# A nanobody against a Heimdallarchaeum NERD domain-containing protein

The target, a NERD domain-containing protein from Heimdallarchaeum, or possibly one domain of it: MEIDKVSKFILNRLKNGLTNESNLLHELNKAKLNTILMKSNMSIERFYSDVIFTEKERGSLLCNLLFHCSNPDLVLNNINWKDFEIIVSSAFDYSGYSTLHNYRIKTENKSNIEIDVIAFKFPFLFLIDCKYHKKSPPSYYSKAAVLQKKRLDYLIEVFPEIYSDLITRLGLPVRNVVKLIALVVSWKNVPIKISDGVPIVPLFKLSSFLKEIDEFEDEIYKFSFSISYSTSAIS

The starting nanobody, numbered sequentially along its chain: DVQLQASGGGSVQAGGSLRLSCVASQNLEDFKFMGWYRQVPGSQRERVALIYDEFTFEAGSVEGRFTISRDNAKNSIYLQMNNLKPEDSAVYYCRAGGRNEYWGQGTQVTVSS

Backbone model:
């Protein structure tokens, strides 16, 4: 199968940073291009300008391209794993989540831990590991789930050290219960699995998973976070 | 050396309640956090609840049923366990963590249907 011309045009624009793709313009499905740009909140003037796209703009374009192109696997072959992380971040953003990309937890006594994406929409705080690879044995995703569960466990143990940062950057509530969940998002479009309590969700099923999370909640390894205000003065 | 003594386990019917206690040999403020863990034979030990200053974390499987608390004057933490289910049956361990890790000896909880 061949990559479609709209996908090729967008990928070339992202790769080259230039708008002068005149040899493709006359063959282009302009309605499809306009749909992708509108969903990405990008004017056609901005797309054709000679400027470098922000990470958010790049993520939005790539995410909408993947959901509207005829062969997303061919599009995926033209992006790198860092792009997959920002695509996942954009998919959460479209579901109404605030997101942080490549979040680093710094400690004095332990190795730094990086979380690919953290996403928050009350009451859920997701810690997401992004798995791009197509050539993976079945154990690849179960190992990823185990590791992401460990990252959640570690985050809980250091949470008071990072809580203020998460409030500021993600808008975590001060007085409400938040549910912390480890998640793996994969490229491979297979049925949703729960491995050792960690959901493994294909990108293309992420939106439906998030809408229907209550149906999975009893199977998911999660923690409820709260702050006690009962008898202590706040200092 | 720090010692943690867990107690309060026992047998109870489903829907019943138990209160676990864990007494530390030193001030609780010396630890970064304390918590309760449980283990069923053949499984890994799992976190049930954690307390860290004013912050508490509760596993989703026990949310709304179990409450962790502490009493610094008695060097103790507690786990109030309400509406117990057969799947709550396990050995419960208290843990104190931070620079070093310490574990209690465990107390058996058995919930019959």
């Amino acid at each position: 199968m061949e990559i479609d011309k709209v996908s090729k045009f967008i990928l070339n624009r992202l790769k080259n940073g230039l708008t002068n793709e005149s040899n493709l313009l006359h063959e282009l499905n302009k309605a499809k291009l306009n749909t992708i740009l509108m969903k990405s909140n990008m004017s056609i003037e901005r797309f054709y300008s000679d400027v470098i796209f922000t990470e958010k703009e790049r993520g939005s374009l790539l995410c909408n391209l993947l959901f509207h192109c005829s062969n997303p696997d061919l599009v995926l072959n033209n992006i790198n794993w860092k792009d997959f992380e920002i695509i996942v971040s954009s998919a959460f953003d479209y579901s109404g989540y605030s997101t942080l990309h490549n979040y680093r937890i710094k400690t004095e006594n332990k190795s730094n831990i990086e979380i690919d994406v953290i996403a928050f929409k009350f009451p859920f705080l997701f810690l997401i590991d992004c798995k791009y690879h197509k050539k993976s044995p079945p154990s690849y995703y179960s190992k990823a789930a185990v590791l992401q569960k460990k990252r959640l466990d570690y985050l809980i143990e250091v949470f008071p050290e990072i809580y203020s940062d998460l409030i500021t950057r993600l808008g975590l509530p001060v007085r409400n219960v938040v549910k912390l969940i480890a998640l793996v998002v994969s490229w491979k479009n297979v049925p949703i699995k729960i491995s050792d309590g960690v959901p493994i969700v294909p990108l293309f099923k992420l939106s439906s998973f998030l809408k229907e999370i209550d149906e999975f909640e009893d199977e998911i390894y999660k923690f409820s976070f709260s702050i006690s205000y009962s008898t202590s003065a706040i200092s | 050396d720090v010692q943690l003594q867990a107690s309060g386990g026992g047998s109870v019917q489903a829907g019943g309640s138990l209160r676990l206690s864990c007494v530390a040999s030193q001030n609780l403020e010396d630890f970064k956090f304390m918590g309760w863990y449980r283990q069923v034979p053949g499984s890994q030990r799992e976190r049930v609840a954690l307390i860290y200053d004013e912050f508490t974390f509760e596993a989703g499987s026990v949310e709304g049923r179990f409450t962790i608390s502490r009493d610094n004057a008695k060097n103790s933490i507690y786990l109030q366990m309400n509406n117990l289910k057969p799947e709550d049956s396990a050995v419960y361990y208290c843990r104190a963590g931070g620079r070093n890790e310490y574990w209690g000896q465990g107390t058996q909880v058995t919930v019959s249907s």

All the structures and binding outcomes here come from computation, and none is measured.

## CDR2 and the target's helical face

We begin with F55I, in the binder's CDR2, where the phenylalanine rests against the target's P160, Y163, F225 and I227. The variant ranks better and becomes our template, the design on which further changes are made. I55 touches only the target's F159 and Y163. Nearby, binder R47 gains contact with target I156, and binder F57 with F223, although one packing contact and two hydrogen bonds disappear elsewhere. Perhaps a smaller side chain lets these neighbours settle closer.

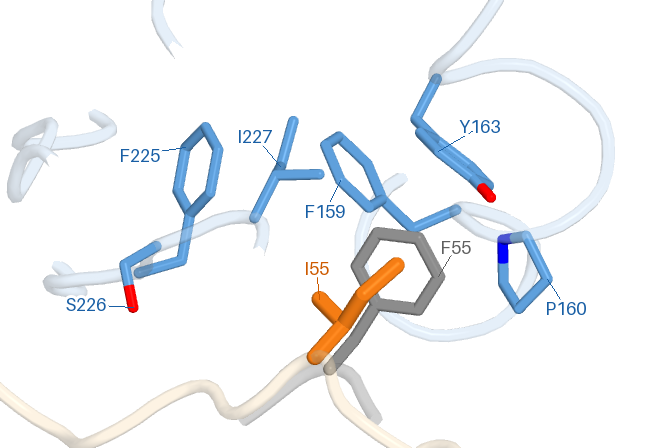
F55I beside target F159, P160, Y163, F225 and I227, with the old side chain gray, the new one orange and the target's residues blue. In every panel, a dashed line is a polar contact in that particular model; a bond that most other predictions lack is treated as absent in the text.

Next comes Y52R. This binder tyrosine lies against the target's E157 and P160 and hydrogen-bonds to the backbone of I156 and E157. The predicted loss is large, and we keep the template. The variant has no reliable placement on the target. Arginine might seem a natural partner for E157, but it probably cannot reproduce the fit of a flat ring with a precisely placed hydroxyl.

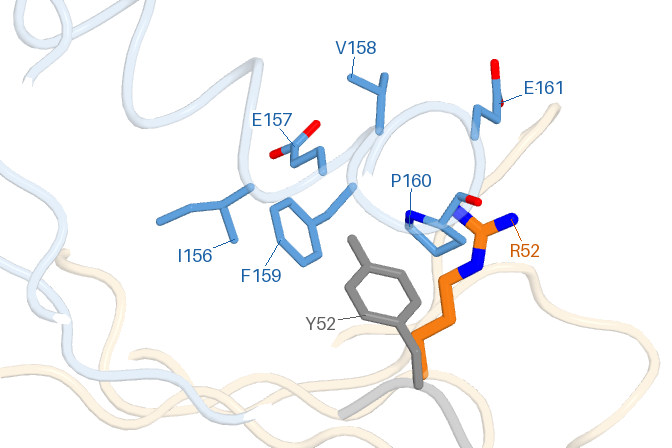
Y52R, overlaid on the earlier design's pose, near target I156, E157 and P160.

Now I55A trims the isoleucine that contacts target F159 and Y163. Predicted binding is stronger, so A55 goes into the template. Alanine still touches F159, while its neighbour, binder E54, now reaches P160 and Y163. Binder E63 recovers a hydrogen bond to target S224, and binder F33 and L50 lose some packing. Shrinking position 55 has helped twice, which suggests that bulk here keeps the loop from seating well.

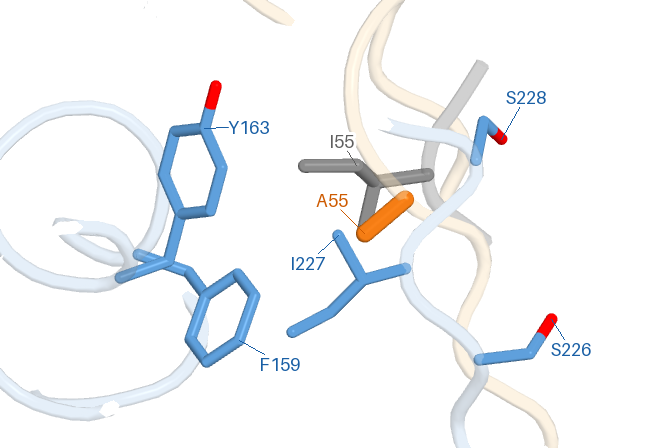
I55A with target F159, Y163 and I227.

F57W enlarges a binder ring that sits between the target's helix and strand, among I156, F159, F223 and F225. This variant ranks far worse and is set aside. No dependable complex emerges. The likely explanation is that phenylalanine already fills this hydrophobic pocket, leaving no room for tryptophan's second ring.

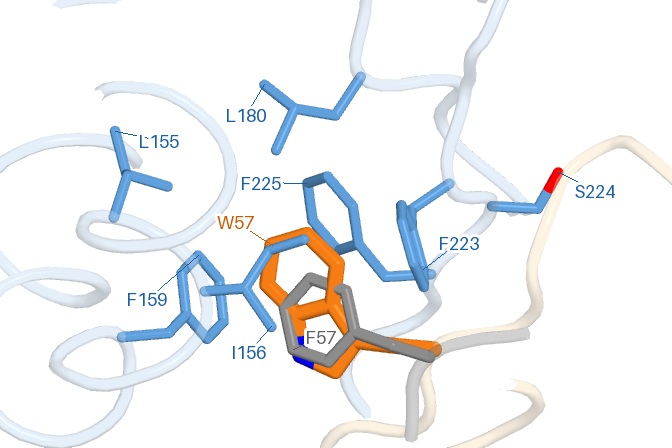
F57W among target I156, F159, L180, F223 and F225.

## The two flanks of the CDR2 contact

D53N removes the charge from a binder residue that only grazes target S228. Predicted binding is essentially unchanged, and the template keeps D53. Asparagine brushes S228 and Y229, and a salt bridge appears between binder K32 and target E108 without evident benefit. The charge at position 53 seems to matter little.

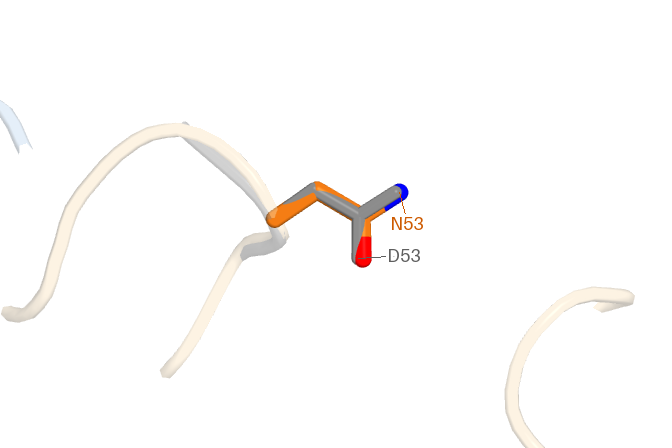
D53N, with no target residue near enough to be drawn.

On the other flank, A59R replaces a binder alanine that leans on target F223. The result is a large predicted loss, so alanine stays. With no trustworthy pose to inspect, we can only infer that a long, charged side chain suits this aromatic surface poorly.

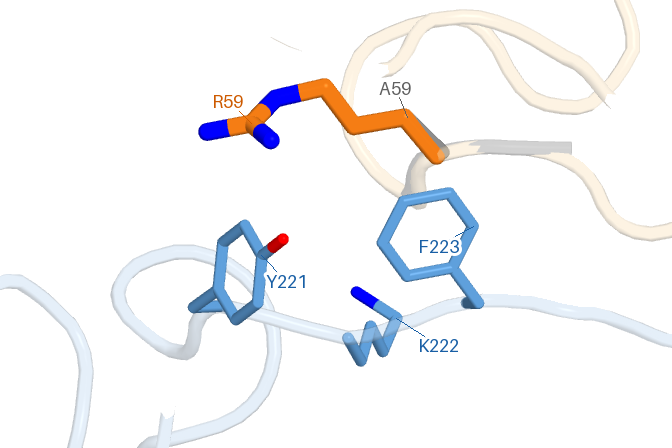
A59R, superimposed on the earlier design's pose, beside target Y221, K222 and F223.

With E54G we remove a binder side chain that lies against target P160 and Y163, at a position whose backbone hydrogen-bonds to that of S228. The variant ranks worse and is dropped. Glycine keeps the backbone bond but gives up the packing, and binder Y52 loses its hydrogen bond to target E157. Lost surface contact and a more flexible loop could both contribute.

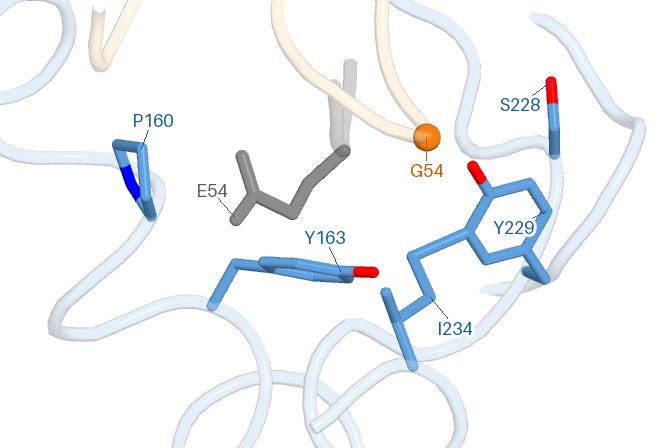
E54G near target P160, Y163 and S228.

L50F puts a ring where the binder's leucine makes only glancing contact with target I156. Predicted binding is much weaker, and L50 remains. The variant finds no convincing pose. Light contact need not mean spare room: the rigid ring may crowd the target helix or the binder's own interface residues.

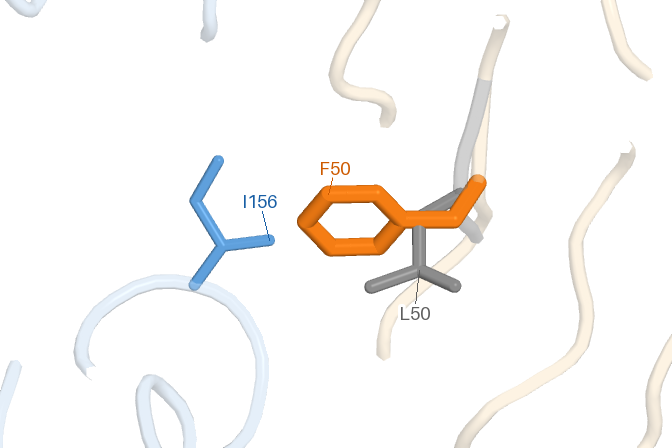
L50F, placed on the earlier design's pose, next to target I156.

We return to the binder glutamate lying on target P160 and Y163, this time with E54L. The ranking is about level, and the template is unchanged. Leucine contacts the target's F159, Y163 and Y229 and preserves the backbone bond to S228. Taken with the glycine variant, this suggests that position 54 benefits from a side chain that packs, with no particular need for a negative charge.

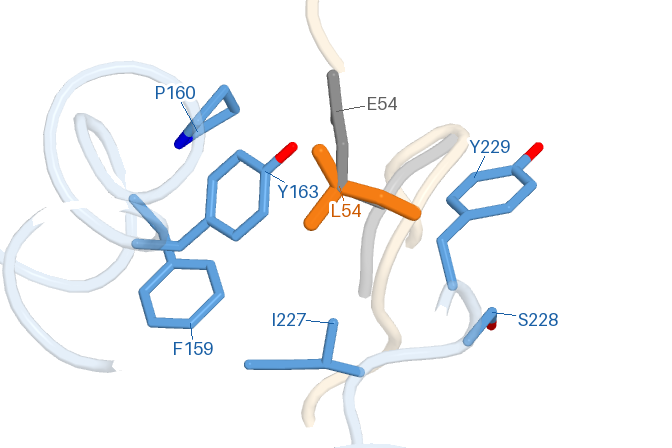
E54L with target F159, P160, Y163, S228 and Y229.

## Along the target's strand

A59W offers target F223 an aromatic partner in place of the binder's alanine. It ranks far below the template, which keeps A59. As with arginine, the complex cannot be modelled with confidence. Tryptophan is largely hydrophobic, so charge is unlikely to be the whole problem here; both side chains may simply be too big.

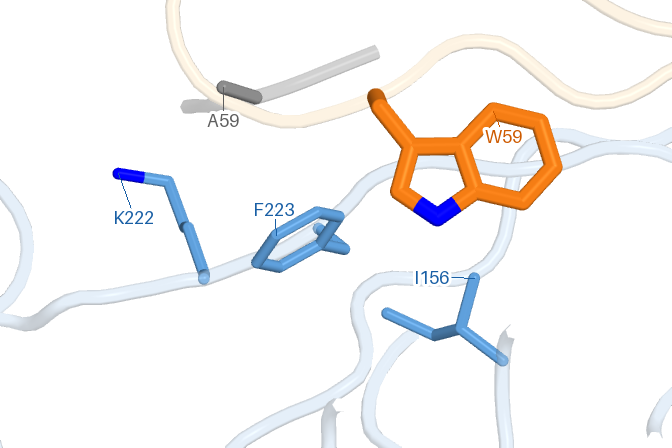
A59W near target I156, K222 and F223.

E58Y changes a binder residue whose contact is a backbone-to-backbone hydrogen bond with target S224. We get a predicted gain, and Y58 joins the template. The same bond persists and no new contact appears, so the contacts do not explain the gain. One possibility is that tyrosine, which favors extended strands more than glutamate does, steadies the backbone pairing.

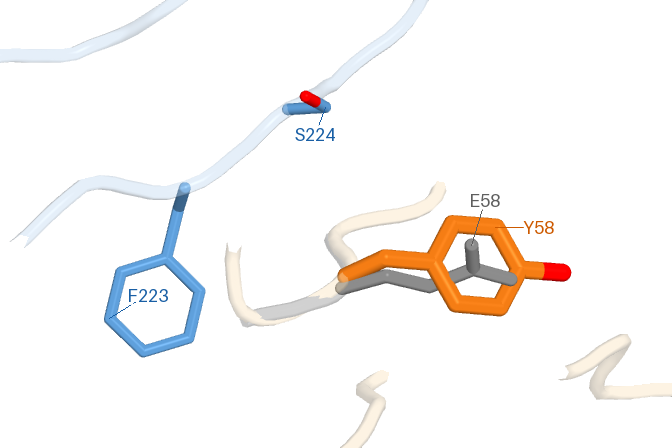
E58Y beside target F223 and S224.

Just past the end of that strand, D53F replaces the binder aspartate that skims target S228 and Y229. Predicted binding is weaker, so we retain D53. The ring does pack against Y229, but an added contact is not automatically a gain. This peripheral position may prefer something small and polar, as both aspartate and asparagine are.

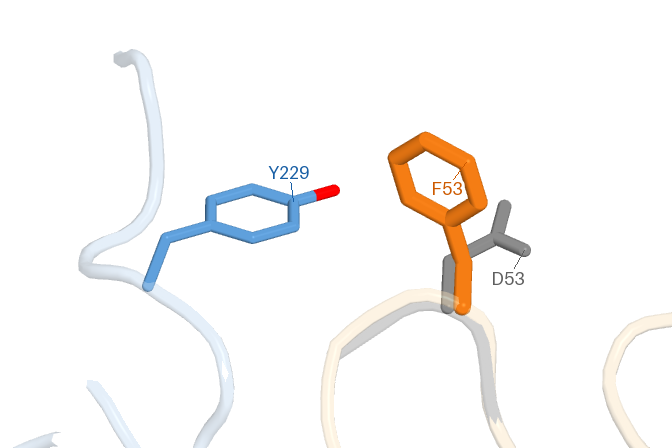
D53F next to target Y229.

A59L tries a branched aliphatic side chain in place of the binder alanine on target F223. This one ranks better and becomes the template. Leucine keeps F223 and also reaches Y221. It appears large enough to touch both rings, yet compact enough to fit where arginine and tryptophan apparently do not.

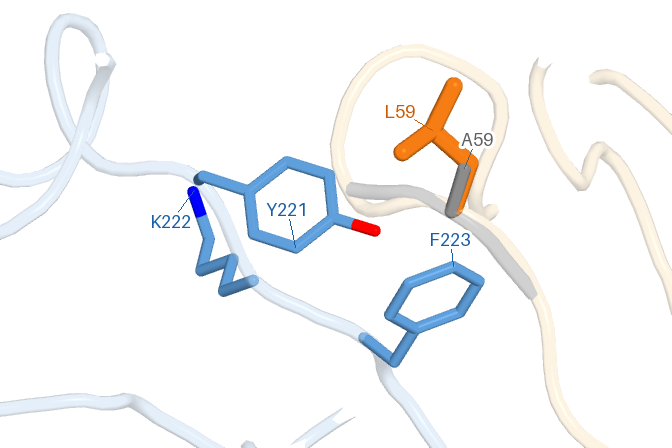
A59L with target Y221, K222 and F223.

Y58V swaps the ring for a small branched side chain at the binder position paired with the backbone of target S224. Predicted binding holds about steady, and Y58 stays. Valine maintains the same hydrogen bond. It too favors strands, which fits the idea that backbone shape matters more here than the ring itself.

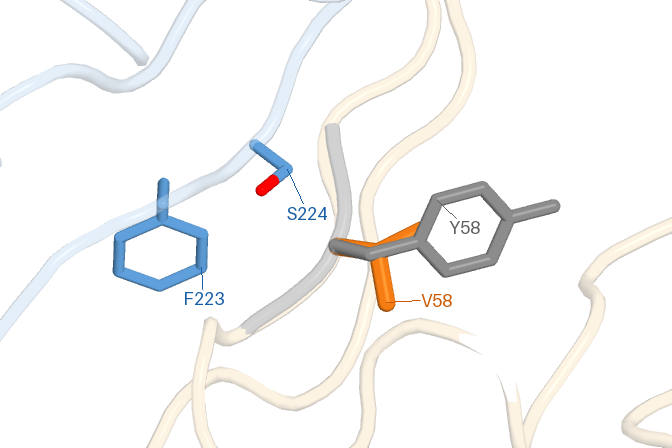
Y58V beside target F223 and S224.

## The whole interface

The best design carries F55A/E58Y/A59L. It ranks far better than the start, and its interface is predicted with confidence.

Its sequence is: DVQLQASGGGSVQAGGSLRLSCVASQNLEDFKFMGWYRQVPGSQRERVALIYDEATFYLGSVEGRFTISRDNAKNSIYLQMNNLKPEDSAVYYCRAGGRNEYWGQGTQVTVSS

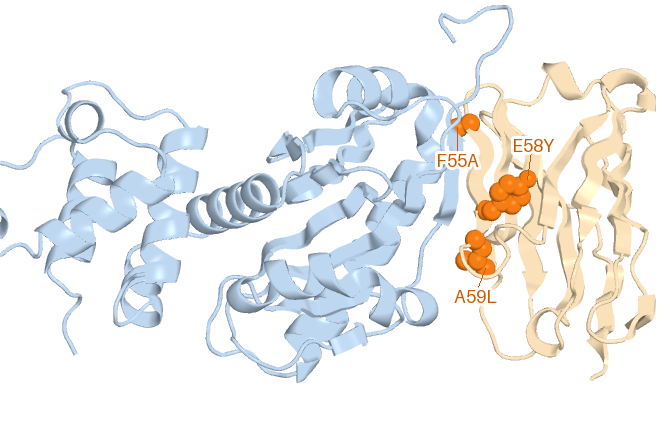
The whole final complex, with the target pale blue, the binder pale orange and the side chains that differ from the start as orange spheres.

So what does this target want? The predictions favor a binder that runs alongside its strand, with the backbone of binder residues 54, 56, 58 and 60 hydrogen-bonded to target S228, S226, S224 and K222. Binder F57 fills the hydrophobic pocket between strand and helix, and Y52 holds on to the helix backbone. Binder R47 forms salt bridges with target D153 and E157, and R95 with E157, though no variant tests these two arginines.

Around that core, the predictions favor a small side chain at binder position 55, a medium hydrophobic one at 59 and a strand-friendly one such as tyrosine or valine at 58. Position 54 does best with a side chain that can pack on target Y163, and 53 with a small polar one. They disfavor arginine at 52 or 59, glycine at 54, and extra aromatic bulk at 50, 53, 55, 57 or 59.